# Mutating a minibinder against a thioredoxin domain-containing protein

A phenylalanine sits in a loop of our target, a thioredoxin domain-containing protein from Campylobacterales, with a proline beside it and acidic side chains nearby. An 82-residue minibinder lays two helices across this surface. Every structure and binding effect below comes from computation, not measurement.

Target sequence: MEIVKIVCSECNTLNSSKGKSKEETVTCKQCHSELDNPFVVEADDENCMLHIKENSIAVLVDFYSTTCGPCMAMYEDYEDAALGFGSTVRFLKINADKHQKAAKEYGVGALPTIIAFKEGEEVGRISRQLSQVELTLWAQDLETL

Starting binder: MSSAAREREAAQQILKIMRRNGISKRQMRRFYRLYRRYQRGQYEPGDIEEFMREVFAPQGVRPEKVRRIVRKIRRILARAAA

This is the structural model for those sequences.
Amino acid sequence: MEIVKIVCSECNTLNSSKGKSKEETVTCKQCHSELDNPFVVEADDENCMLHIKENSIAVLVDFYSTTCGPCMAMYEDYEDAALGFGSTVRFLKINADKHQKAAKEYGVGALPTIIAFKEGEEVGRISRQLSQVELTLWAQDLETL
Amino acid sequence: MSSAAREREAAQQILKIMRRNGISKRQMRRFYRLYRRYQRGQYEPGDIEEFMREVFAPQGVRPEKVRRIVRKIRRILARAAA
């Protein structure tokens, strides 16, 4: 049985399937939220890095600023795209003005920048506003990794 | 389209309806928990419909609009089950 690690999107507790049945890995061991819930995580520097490094599933990170017009125009599309991928792609967003360490670590200059990760490794990035369709197609591609 | 894919699409559609109608993320999370238990056989489609009536009632939404939304959700659930 493959070991699957999922960082809980509600409380950021790391959950692992190691030594557990399928039923034991459906909800977070700490807060009992569904581990596959499809909601965008508003991250800070610490939990952004945790999600990137520890999740077995792919992770998308939207680096944004509240003064960035295209960032704010993408907000609903990003939220809507996430609703289809709760078990397979973790969607994060992080305010690059408030939380600058992750943006610096990954060399983020232009906003918005969306970076895709798999098992801690960057696998793609796009530095422009994306539509819900574009985000959905990208997340579908990430499911195949 | 696989059964899992149909169920994922159904959940996404229902969550979008809720968000478009101003339902809070908290209530959307409560729906998702209910929906997962429904998928595991712990609830019937009528339980989801009842939940939706309860969630929309405090929003001041007209009863006829609530009925329309519940009918749409019922159709989404039926399609996913087929």

That phenylalanine is the target's F39. Binder helix 2 covers its loop, while helix 1 lies along the target helix running from E76 to G84. Each step applies script-chosen mutations to the running best, initially the starting binder.

## Step 1: R19N

In helix 1, R19 forms a salt bridge with the target's D80, rests against E76 and hydrogen-bonds to its backbone. After R19N, the predicted affinity for the target is lower. N19 hydrogen-bonds to D80 but loses E76, probably because asparagine lacks the reach and charge to engage both acids.

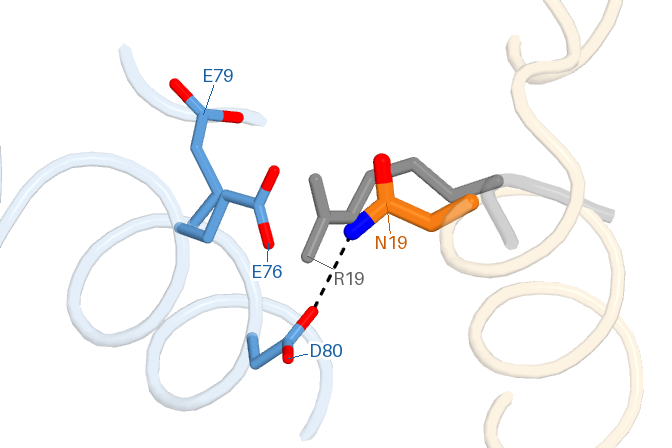
R19N beside target E76, E79 and D80, with the old side chain gray, the new one orange and target residues blue. In every panel, a dashed line is a polar contact in that particular model; only those that persist from model to model count as bonds in the text.

## Step 2: K16I, R19H and R29F

K16 leans on the target's D80, R19 engages E76 and D80, and helix 2's R29 touches F39 and pairs with E10. For this variant, the computed affinity declines. The binder shifts, with I16 still on D80, F29 against E34 and N37 to F39, and H19 only grazing E79 and D80. Losing salt bridges may hurt, but no single mutation can be blamed.

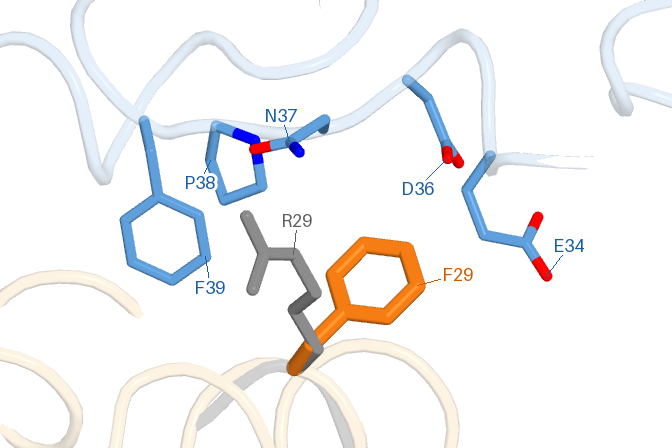
R29F near target E34 and D36 to F39, with the old binder laid onto the new pose.

## Step 3: Y32K

Helix 2's Y32 spreads over the target's E34 and D36 to F39, hydrogen-bonding to D36. Y32K is expected to improve binding greatly, and it joins the running best. K32 makes a salt bridge with D36 and touches P38. The pose also shifts: binder Q12 gains hydrogen bonds to A81's backbone and T136, and binder K16 to Q132, although K25 and R29 lose salt bridges. A positive charge plausibly suits this acidic loop, and the reseating of helix 1 may contribute too.

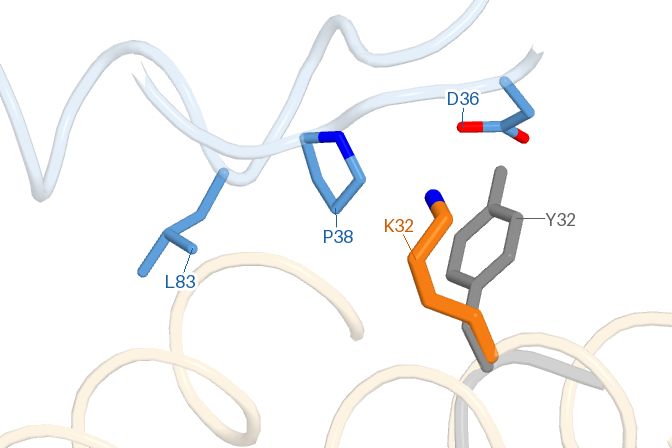
Y32K near target D36, P38 and L83, with the old binder laid onto the new pose.

## Step 4: L15Y, M28L and R36H

L15 touches the target's L83, M28 touches F39, and R36 pairs with D36 while hydrogen-bonding to T25. After these mutations, the predicted affinity is far lower. The variant cannot be placed reliably, so contacts offer no explanation. Crowding by tyrosine and the lost charge are both possibilities.

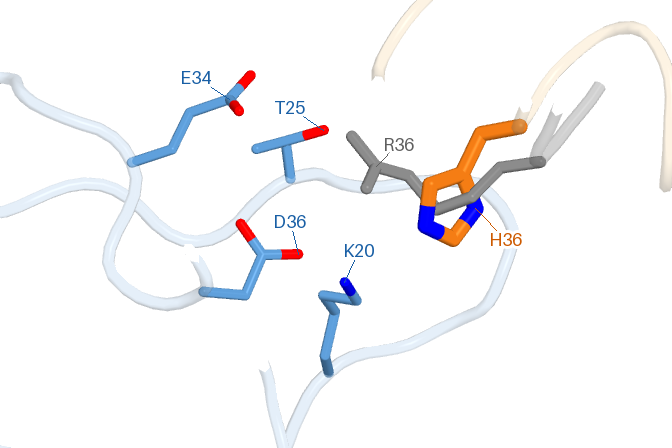
R36H with target K20, T25, E34 and D36.

## Step 5: R36K

This time R36, helix 2's link to the target's T25 and D36, changes alone. For the R36K variant, the modelled affinity holds about steady, and the running best keeps arginine. Lysine retains the D36 salt bridge without the T25 hydrogen bond, suggesting that charge is what counts here.

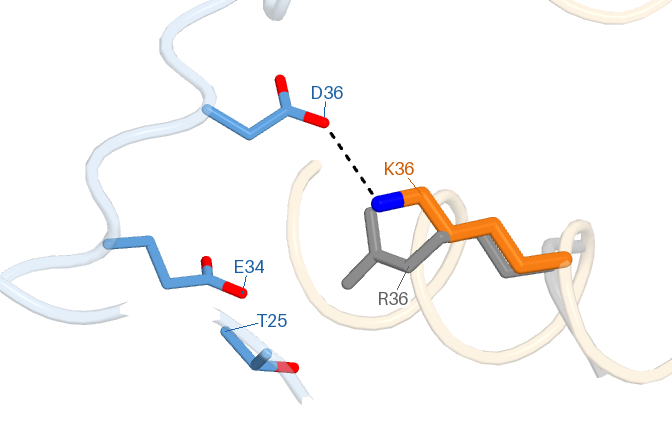
R36K with target T25, E34 and D36.

## Step 6: R8M

Early in helix 1, R8 lies against the target's G84 and F85, hydrogen-bonds to G84's backbone and pairs with E143. R8M is expected to weaken binding sharply. No dependable pose emerges. Methionine is long enough to offer some packing but can replace neither polar interaction, which likely explains the drop.

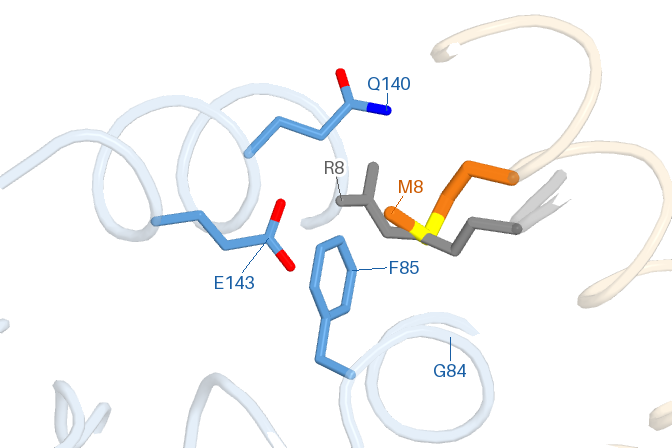
R8M with target G84, F85, Q140 and E143.

## Step 7: K16Y

K16 rests on the target's D80 and hydrogen-bonds to Q132. After K16Y, the computed affinity is much lower. The binder's placement becomes uncertain, so we can only guess that a broad, rigid ring fits poorly between the helices.

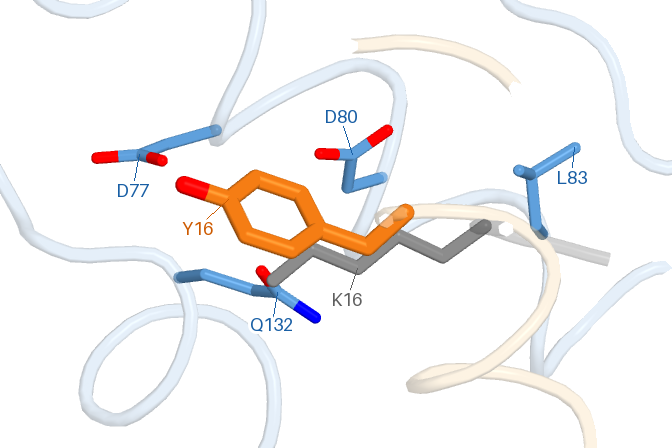
K16Y with target D77, D80, L83 and Q132.

## Step 8: K32A

K32 pairs with the target's D36 and touches P38. For the K32A variant, the predicted affinity declines steeply. Alanine scarcely reaches P38, and binder R19 loses its hold on E76 and E79. New salt bridges from binder K16 and R29 do not compensate. Lysine's length and charge seem to help seat the whole binder.

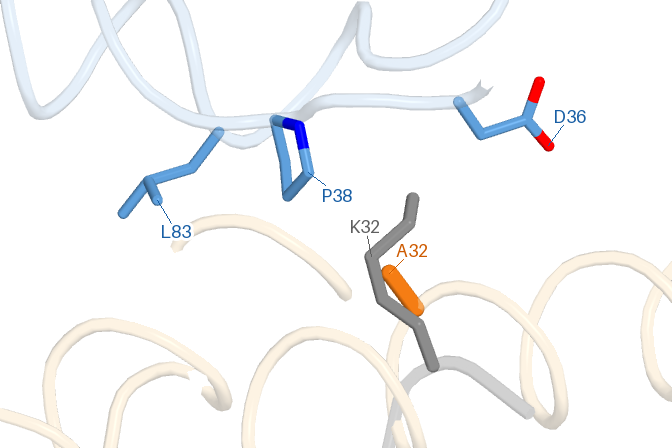
K32A with target D36, P38 and L83.

## Step 9: K16I

The running best still has K16 against the target's D80 and Q132. K16I is expected to improve binding, and it is carried forward alongside Y32K. I16 stays on D80 but gives up the hydrogen bond. Binder R19 and M28 now touch L83, and R20 pairs with D77, while R29 loses polar contacts with the loop. A compact hydrophobic side chain may let the helices settle together better than lysine or tyrosine does. Step 2 also included K16I, a reminder that companions and background can mask a useful mutation.

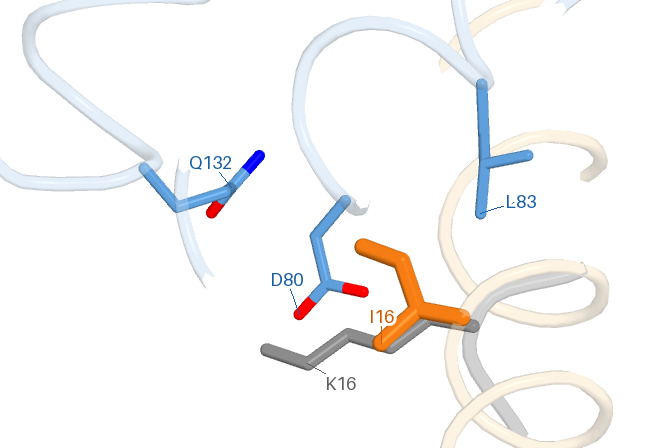
K16I with target D80, L83 and Q132.

## Step 10: Q12E, L15P and K32M

Q12 hydrogen-bonds to the target's T136 and the backbone of D80 and A81. L15 touches L83, and K32 now pairs with both E34 and D36. After these mutations, the modelled affinity is far lower. There is no trustworthy pose, and each change is suspect: glutamate brings negative charge toward D80, proline tends to break helices, and methionine cannot form salt bridges.

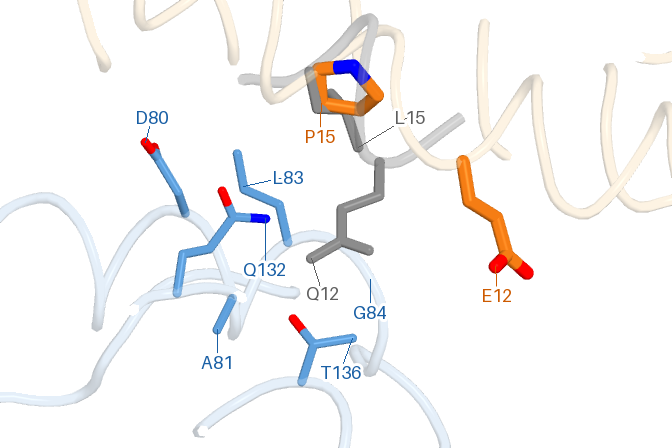
Q12E and L15P with target D80, A81, L83, G84, Q132 and T136.

## Step 11: R19E, K25R and K32H

R19 pairs with the target's E76 and D80, K25 lies on F39, and K32 engages E34, D36 and P38. For this variant, the predicted affinity falls heavily. Its position on the target is unresolved. Repulsion between E19 and the acidic helix is a plausible cause, though the three effects cannot be separated.

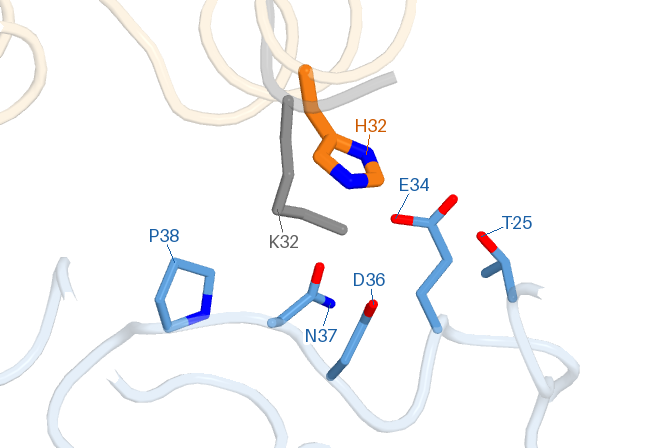
K32H near target T25, E34 and D36 to P38, with the variant laid onto the earlier design's pose.

## Step 12: L15M

L15 makes a hydrophobic contact with the target's L83. L15M is expected to leave binding essentially as is, so leucine stays. Methionine keeps L83 and also reaches P38, and binder R40 gains a hydrogen bond to E23's backbone. Either side chain apparently serves, and extra contacts need not raise predicted affinity.

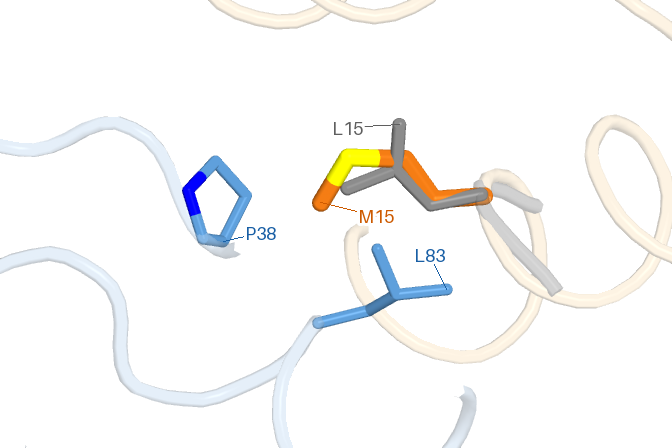
L15M with target P38 and L83.

## Step 13: M28I

From helix 2, M28 touches both F39 and L83 on the target. After M28I, the computed affinity is about the same, and the running best is unchanged. Isoleucine keeps only F39. Binder R29 regains its polar contacts with the loop while K32 loses E34, so gains and losses may cancel.

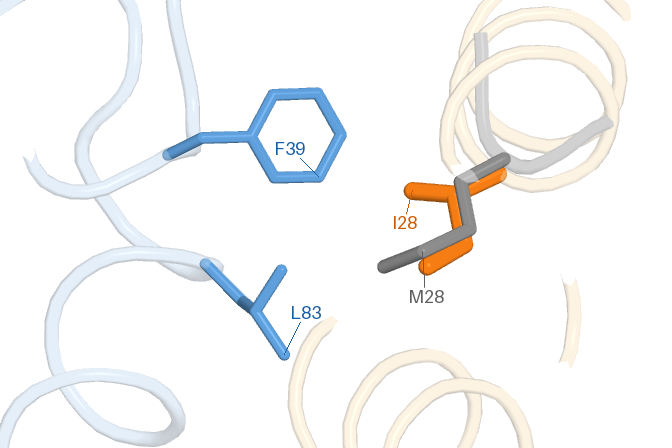
M28I with target F39 and L83.

## Step 14: R19H

R19 bridges the target's E76 and D80 while lying across E79 and L83. For the R19H variant, the predicted affinity declines sharply. Histidine merely brushes E79 and D80, and binder R20 loses its salt bridge with D77. As with asparagine, a shorter, mostly neutral side chain seems unable to serve this acidic cluster.

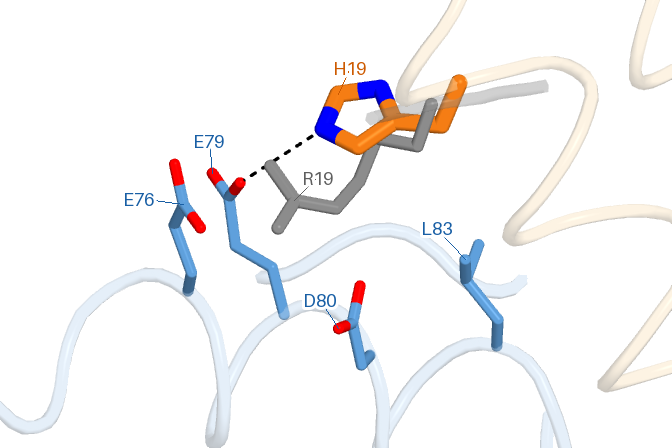
R19H with target E76, E79, D80 and L83.

## Step 15: R36K

With I16 now in place, R36 still contacts the target's T25 and D36. R36K is expected to make little difference to binding, and it is not adopted. Lysine again keeps D36 and drops T25, supporting the idea that this hydrogen bond is dispensable.

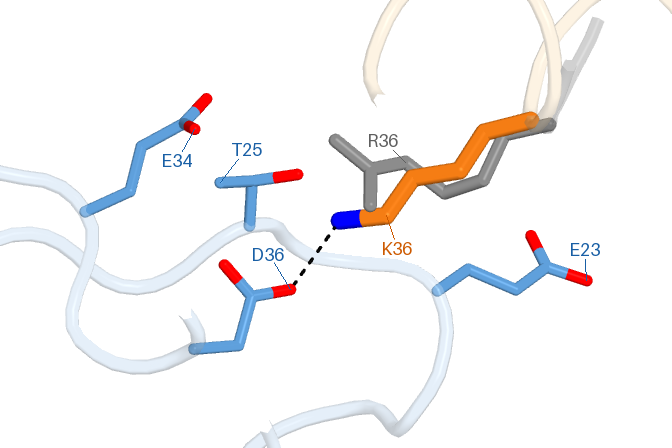
R36K with target E23, T25, E34 and D36.

## Step 16: E9A, Q12H and M28I

E9 has no lasting contact with the target. Q12 hydrogen-bonds to the target's D80, A81 and T136 and touches L83 and G84, while M28 touches F39 and L83. After these mutations, the predicted affinity is higher, and all three are kept.

H12 hydrogen-bonds to the backbone of D80, A81 and G84 and nestles against A81, L83, G84 and T136. A9 remains uninvolved, and I28 keeps F39. Binder I16 reaches Q132 and R29 pairs with E34, while K32 loses its salt bridges. Since M28I alone changed little, histidine's close fit is an appealing explanation, but neither Q12H nor E9A is tested alone.

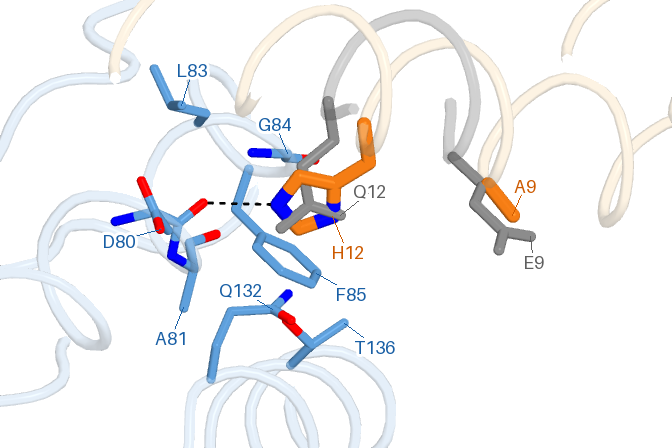
Q12H and E9A with target D80, A81, L83, G84, F85, Q132 and T136.

## The design with E9A, Q12H, K16I, M28I and Y32K

The overall best comes from step 16. Its interface is modelled with confidence, and it is predicted to bind far better than the start.

Final binder: MSSAARERAAAHQILIIMRRNGISKRQIRRFKRLYRRYQRGQYEPGDIEEFMREVFAPQGVRPEKVRRIVRKIRRILARAAA

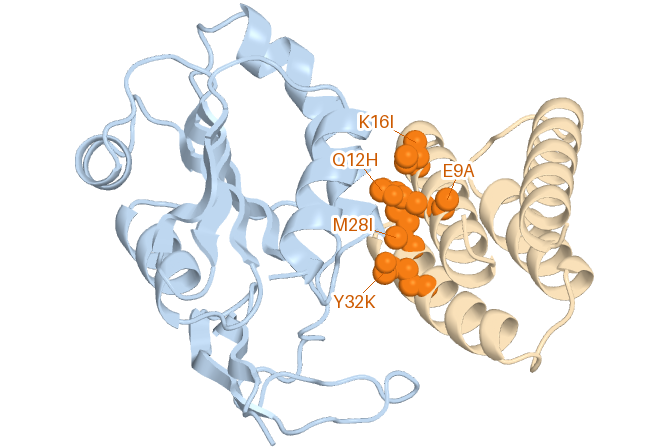
The whole final complex, with the target pale blue, the binder pale orange and the mutated side chains as orange spheres.

## What this target wants

The predictions favor a modest hydrophobic center ringed by long, positive side chains. On binder helix 1, they favor arginine at 8, for the target's G84 and E143, and at 19, for E76 and D80. Isoleucine suits position 16, and histidine at 12 fits the target backbone in the best combination. In the center, leucine or methionine at 15 covers the target's L83, and methionine or isoleucine at 28 covers F39.

On helix 2, lysine at 32 fares far better than tyrosine or alanine. Its value may go beyond salt bridges, since it ends up touching the target's P38 and hydrogen-bonding to L83's backbone. Position 36 takes arginine or lysine to pair with D36.

The predictions argue against shortening R19 or K32, neutralizing R8, or putting tyrosine at 16. Acids at 12 or 19 and proline at 15 also look risky, though they appear only alongside other mutations.